# Shaping a minibinder for a bacterial NUDIX protein

The target is a predicted NTP pyrophosphohydrolase of the NUDIX family, from bacteria.

Target sequence: MKNSAGLLIYRNIDNRIEVFLVHPGGPFWKNKDAASWSIPKGEFEEGEDPLEAAKREFSEETNLEVPEGKLVALEPVKQPSRKIVHVWYLKGNLDDSLIRSNMFELEWPPKSGKMQEFPEVDKANWYSLGEAKYKIHKGQIAIIEQLEKALGLQPIMPLSEAENTRQGSLF

Starting binder sequence: QLSPEEIEEFKQMLEFYRAIKSGGGSKAAKKYLSSFDDEIVANMERYFENNPGINVEDLTKDELEEINDEIFQ

Nothing here is measured in a lab: all structures and outcomes are computed predictions.

## The target's Pro80 and Trp108 loops

E39K reverses the charge of binder Glu39, which rests against target Pro80 from helix 3. Is predicted binding lower or higher afterward?

Prediction: Neither; essentially the same. Lys39 only grazes the proline, and charge seems to matter little here. The starting design stays.

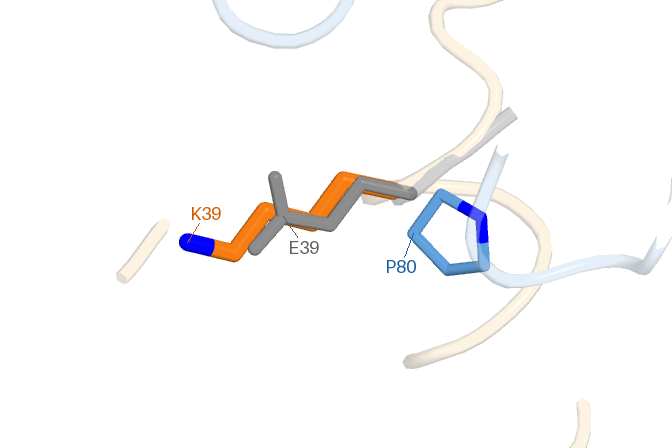
E39K beside target Pro80, with the old side chain gray, the new one orange and target residues blue. Only one of the repeated predictions is pictured each time, with dashes for its possible hydrogen bonds; only those that persist from model to model count as bonds in the text.

F16A removes the ring of binder Phe16, which lies against target Trp108 from helix 1. Would this variant improve on the best design so far?

Prediction: No, a large setback. Ala16 still touches the tryptophan, but binder Asp37 and Asp38 lose their hydrogen bonds to target Gly139 and Ser81. The ring may help seat the whole binder.

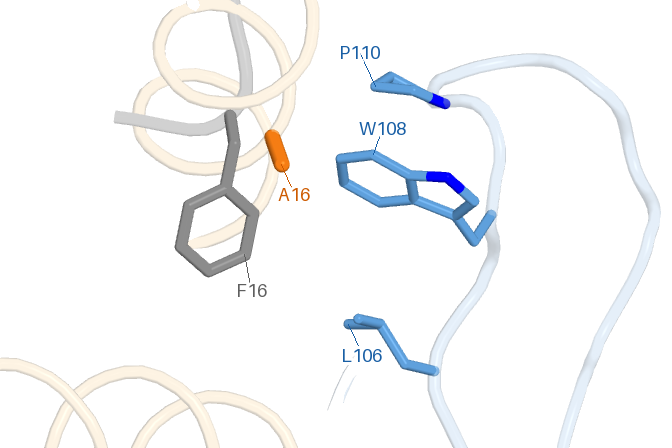
F16A with target Leu106, Trp108 and Pro110.

F16L/D37L/D38S changes binder Phe16 along with loop residue Asp37, which contacts target His137 and Gly139, and helix 3's Asp38, which contacts target Gln79, Pro80 and Ser81. What is the effect on modelled binding?

Prediction: Strongly negative. The binder shifts: Leu16 meets target Phe28, Leu37 meets target Phe28 and Trp29, and Ser38 hydrogen-bonds to target Lys83. The aspartates may help set the pose, though the Phe16 mutation could also explain the loss.

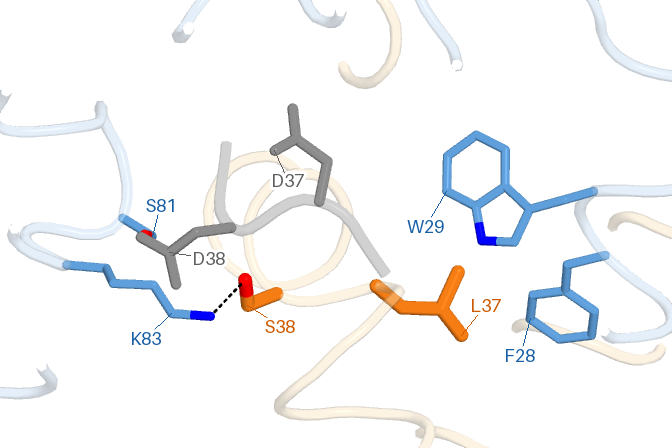
D38S and D37L, with the old binder laid onto the new pose, near target Phe28, Trp29, Ser81 and Lys83.

## The target's aromatic side chains and their surroundings

E5N/A28N/F36I/Q73F replaces binder Phe36, a loop residue lying against target Phe28 and Trp29, and three residues with little or no target contact. Is this a predicted stronger binder, a weaker binder, or no change?

Prediction: Weaker binder. Ile36 keeps target Phe28 but loses Trp29, while binder Asn28 gains a hydrogen bond to the backbone of target Glu105. Reduced aromatic packing is a plausible cause, though no mutation is isolated.

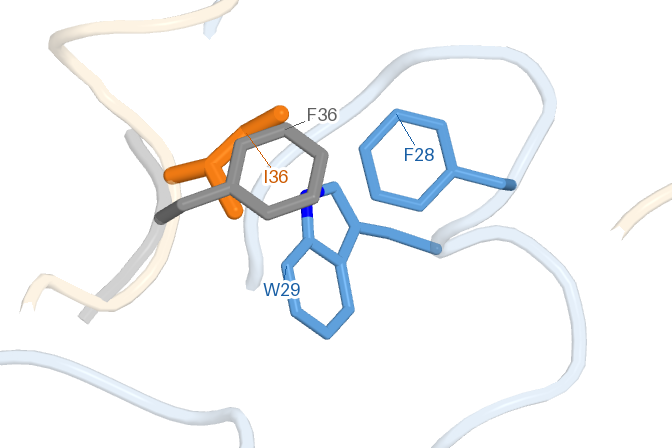
F36I with target Phe28 and Trp29.

F16V puts a small, branched side chain where binder Phe16 meets target Trp108. How does its expected affinity compare with that of the best design so far?

Prediction: It falls far short. Val16 still reaches the tryptophan, but binder Gln12, Asp37 and Asp38 each lose a hydrogen bond. As with alanine, a smaller nonpolar group apparently cannot stand in for the ring.

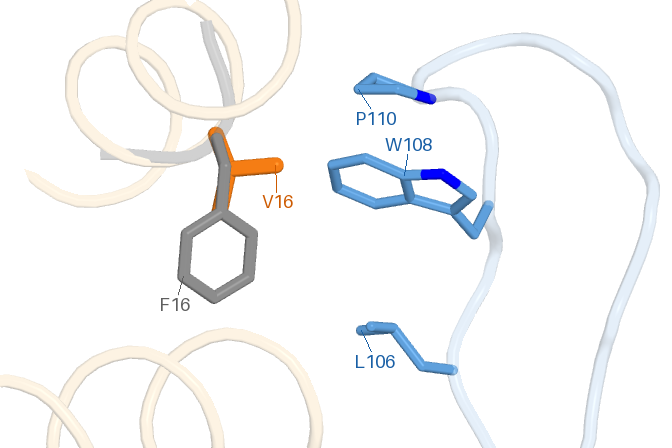
F16V with target Leu106, Trp108 and Pro110.

E5L/E9N/A28R/F36K alters binder Glu9, which forms a salt bridge from helix 1 to target Lys32, and Phe36, beside target Phe28 and Trp29. Binder Glu5 and Ala28 only skim the target. Would this tighten or loosen the modelled grip?

Prediction: Loosen it greatly. The pose shifts, with Asn9 at target Asn31, Arg28 at target Phe104 and Lys36 at target Pro24. A charged lysine probably suits the aromatic pair poorly, although the other mutations may contribute.

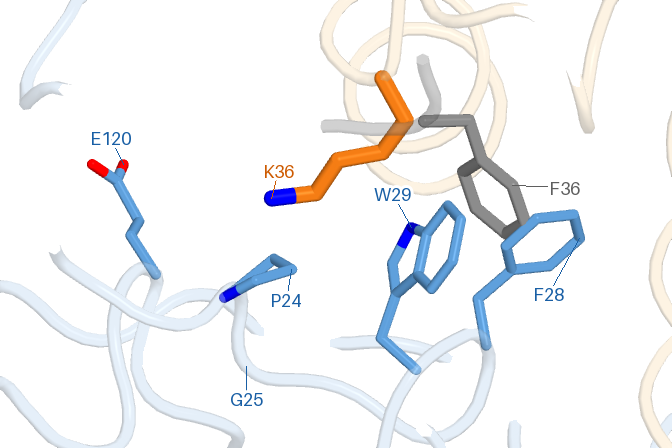
F36K with target Pro24, Gly25, Phe28, Trp29 and Glu120.

Q12L/F16V/A29L changes binder Gln12 and Phe16, both on target Trp108, and Ala29, which grazes target Leu106. Gln12 hydrogen-bonds to that tryptophan and also touches target Pro109 and Pro110. Is computed binding lower or higher?

Prediction: Much lower. Leu29 settles against target Leu106, but Leu12 loses the hydrogen bond and both prolines, and Val16 has no lasting contact. F16V is already very costly alone, so the leucines are hard to judge.

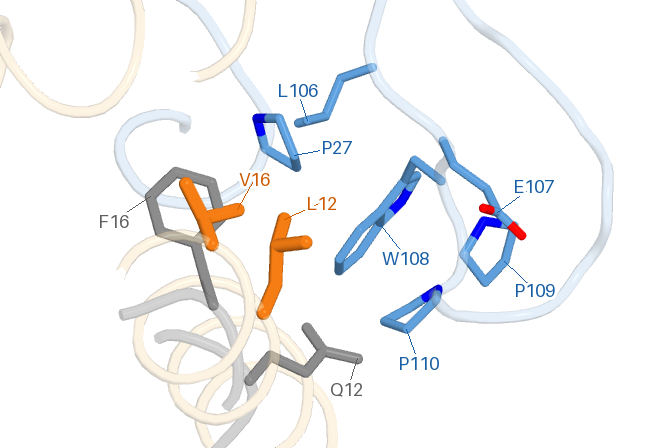
Q12L and F16V with target Leu106, Trp108, Pro109 and Pro110.

K31Q/S34H/F72G replaces two residues of binder helix 2: Lys31, salt-bridged to target Glu60 and Glu120, and Ser34, against target Glu43. It also removes helix 4's Phe72, which touches target Phe28. Would adopting it improve the design?

Prediction: No, a setback. His34 gains a hydrogen bond to target Glu43, but Gln31 loses both salt bridges and Gly72 merely brushes target Phe171. The missing charge, the missing ring or both could be responsible.

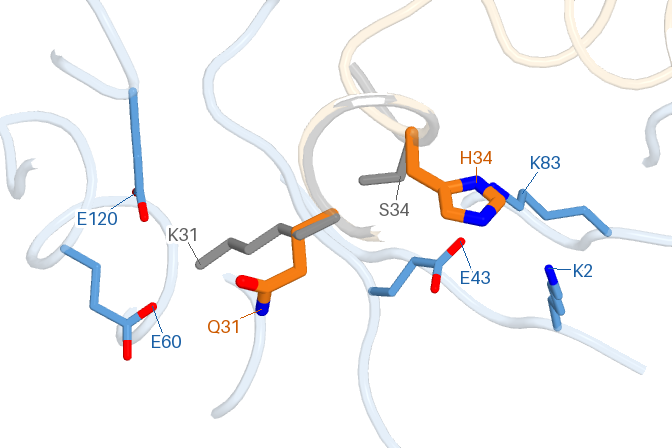
S34H and K31Q with target Glu43, Glu60, Lys83 and Glu120.

E9L makes binder Glu9, the salt-bridge partner of target Lys32, nonpolar. What is the effect on predicted binding?

Prediction: Positive. Leu9 lies against target Phe28, as binder Tyr32 now does too, while binder Phe72 moves from that ring to target Phe171. Covering the ring with leucine seems worth more than a salt bridge that must compete with water. E9L is carried forward.

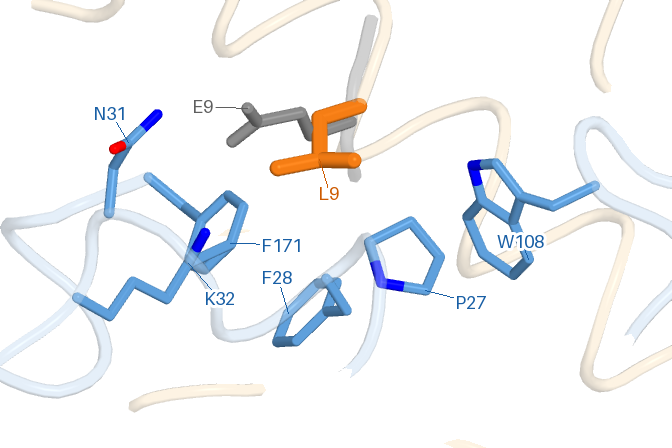
E9L with target Pro27, Phe28, Lys32 and Trp108.

## The target's His137 and Pro110 loops

A29V/S35E/D37S/I40V changes binder Ser35, hydrogen-bonded to target Trp29 and, through its backbone, His137, and binder Asp37, which contacts target His137 and Gly139. Binder Ala29 and Ile40 make little or no contact. Which bin does the model choose: stronger binder, weaker binder, or no change?

Prediction: Much weaker binder. Val29 gains contact with target Leu106, but Glu35 sits near target Glu61 and Ser37 hardly reaches target His137. Repulsion between the glutamates and lost hydrogen bonds may both contribute.

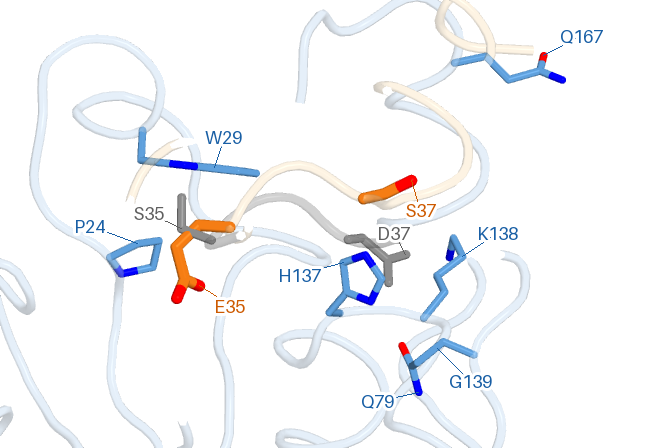
S35E and D37S with target Pro24, Trp29, His137 and Gly139.

Q12Y/K27E/N68H replaces binder Gln12, on target Trp108, Pro109 and Pro110, and binder Asn68, hydrogen-bonded to the backbone of target Phe171. Binder Lys27 has no stable contact. How does predicted affinity compare with that of the best design so far?

Prediction: The variant outperforms it. Tyr12 covers the same three residues without the hydrogen bond, Glu27 stays clear, and His68 only grazes its partner. Binder Phe16 switches from target Trp108 to Phe28. A ring plausibly suits this tryptophan and proline surface, but its share is not isolated. All three mutations are kept.

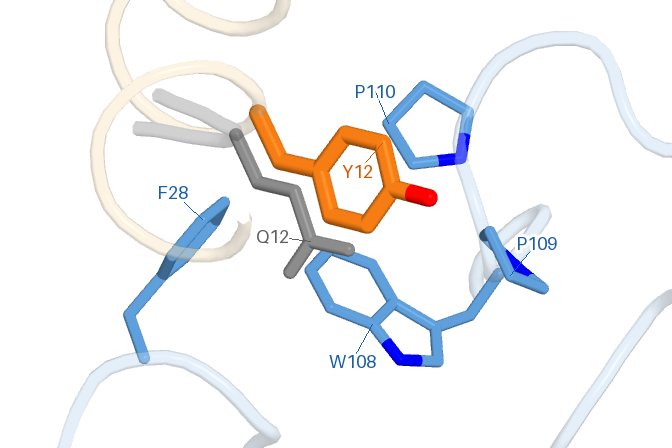
Q12Y with target Phe28, Trp108, Pro109 and Pro110.

## The target's Phe28 and Trp29 patch and its flanks

F16L/K31E/F36Y/D38E alters binder Phe16 and Phe36, both on target Phe28; binder Lys31, now paired with target Glu57, Glu60 and Glu120; and binder Asp38, hydrogen-bonded to target Ser81. Would the predicted grip tighten or loosen?

Prediction: Loosen sharply. The binder cannot be placed reliably, so contacts offer no explanation. On chemical grounds, Glu31 would likely be repelled by the three target glutamates.

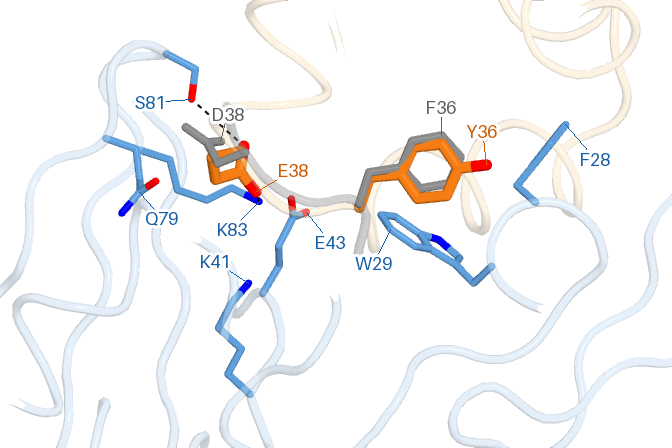
D38E and F36Y with target Phe28, Trp29, Gln79, Ser81 and Lys83.

M13I/F36Y/E45W/E57W changes binder Met13 and Phe36, both against target Phe28 and Trp29. It also replaces binder Glu57, salt-bridged to target Lys111, and binder Glu45, which has no regular partner. Is modelled binding lower or higher?

Prediction: Far lower. Again there is no trustworthy pose to interpret. This variant shares F36Y with the previous one, which casts suspicion on the added hydroxyl without proving it responsible.

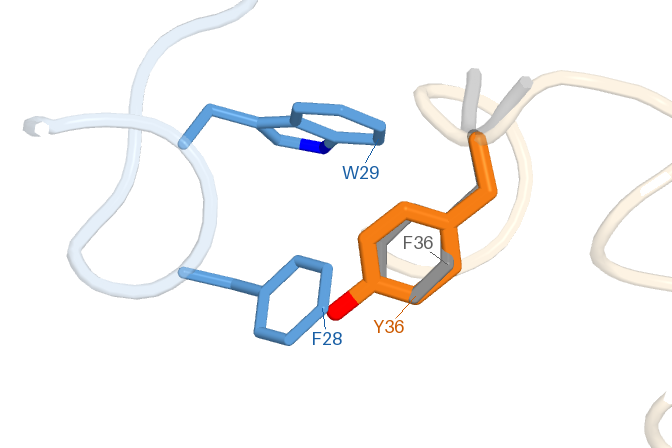
F36Y with target Phe28 and Trp29.

L9A/E45D/E57D/F72I trims binder Leu9, on target Phe28 and Trp108, and binder Phe72, on target Trp29 and Phe171. It also shortens the two binder glutamates just described. Would it improve on the best design so far?

Prediction: No, a large setback. Asp57 keeps the salt bridge to target Lys111, but Ala9 loses target Phe28, and Ile72 trades its aromatic partners for target Lys32. Thinner hydrophobic packing is the likely cause.

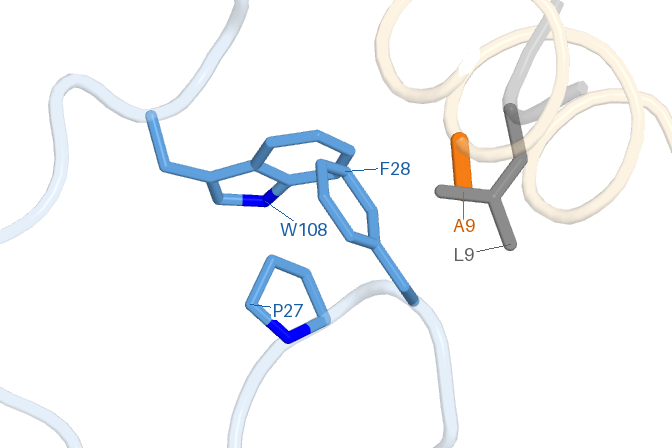
L9A with target Pro27, Phe28 and Trp108.

L9I/M13Q/Y32Q/A42I changes three binder residues around target Phe28, plus Ala42, beside target Pro80 and Ser81. Binder Tyr32 also spans target Gly26, Pro27, Trp29, Phe104 and Leu106, and hydrogen-bonds to the target backbone at Gly25 and Phe28. Is the expected result a stronger binder, a weaker binder, or no change?

Prediction: Much weaker binder. Gln32 retains only target Phe104, Gln13 loses target Trp29 and Ile9 scarcely makes contact, while Ile42 keeps its neighbors. The loss probably reflects a dismantled nonpolar cluster.

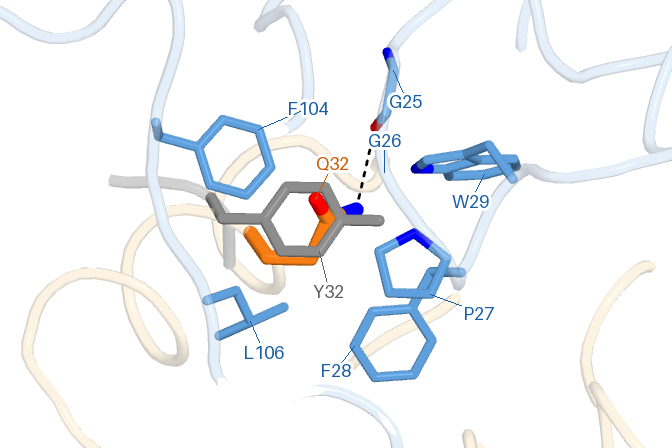
Y32Q with target Gly25 through Trp29, Phe104 and Leu106.

Q1S/A29E/S34A/E39Y changes the binder's noncontacting Gln1; Ala29, grazing target Leu106; Ser34, contacting target Glu43 and Lys83; and Glu39, skimming target Pro80 and Lys138. What is the effect on computed binding?

Prediction: Positive. Tyr39 lies across target Pro80, Lys138 and Gly139, Glu29 rests on target Leu106, and Ala34 preserves the serine's contacts. Binder Asp37 gains hydrogen bonds to the target backbone at Lys138 and Gly139. Tyrosine may fill space that glutamate and lysine leave open, though it is not tested alone. All four mutations are carried forward.

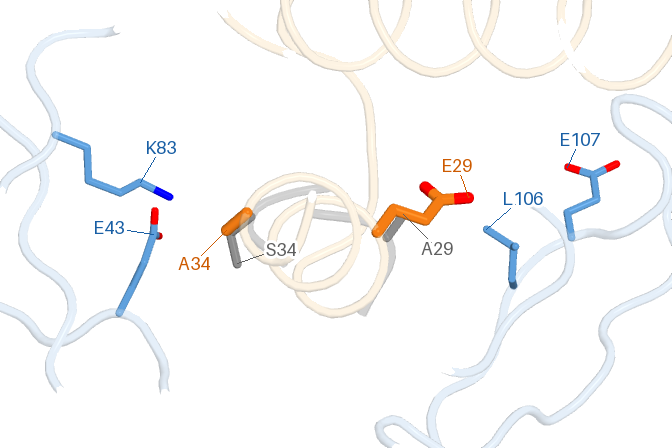
S34A and A29E with target Glu43, Lys83, Leu106 and Glu107.

L9W enlarges binder Leu9, which sits against target Phe28 and Trp108. How does its predicted affinity compare with that of the best design so far?

Prediction: It falls far short. Trp9 hydrogen-bonds to the backbone of target Phe28 and touches target Phe28, Trp29, Lys32 and Phe171, but no longer Trp108. Binder Ile40 loses target Trp29. The contacts do not readily explain so large a drop; the bulky ring may crowd its neighbors.

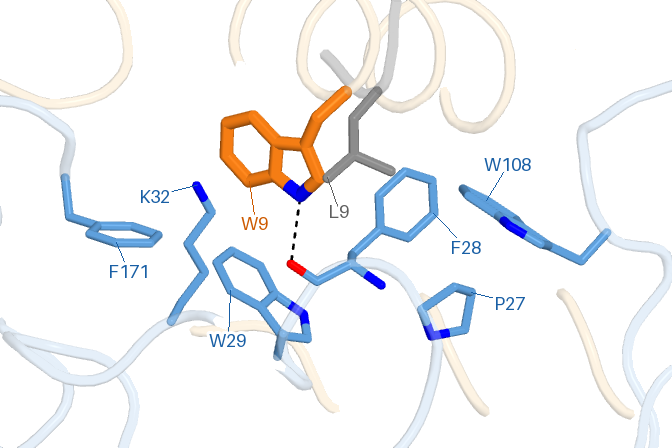
L9W with target Phe28, Trp29, Lys32, Trp108 and Phe171.

## The whole interface

The best design overall carries Q1S/E9L/Q12Y/K27E/A29E/S34A/E39Y/N68H. It is predicted to bind far better than the start, with a confidently modelled interface.

Final binder sequence: SLSPEEIELFKYMLEFYRAIKSGGGSEAEKKYLASFDDYIVANMERYFENNPGINVEDLTKDELEEIHDEIFQ

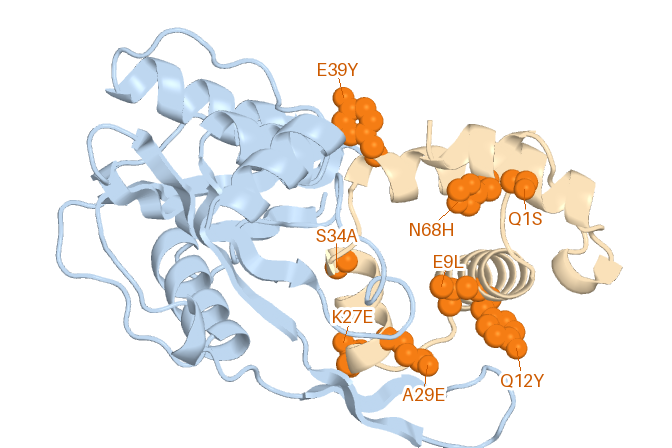
The final complex, with the target pale blue, the binder pale orange and side chains that differ from the start as orange spheres.

The predictions favor a fitted nonpolar cluster around target Phe28, Trp29 and Trp108. Single mutations give the clearest evidence: leucine over glutamate or tryptophan at binder position 9, and phenylalanine over alanine or valine at 16. Combined mutations suggest keeping binder Tyr12, Met13, Tyr32, Phe36 and Phe72.

Around that cluster, and less certainly, they favor binder Lys31 facing the target's glutamates, Asp37 and Asp38 hydrogen-bonding to the target's Gly139 and Ser81 regions, and Tyr39 across target Pro80 and Lys138. They disfavor shrinking the cluster's side chains or making them polar, overfilling position 9, and placing acidic residues at binder positions 31 or 35.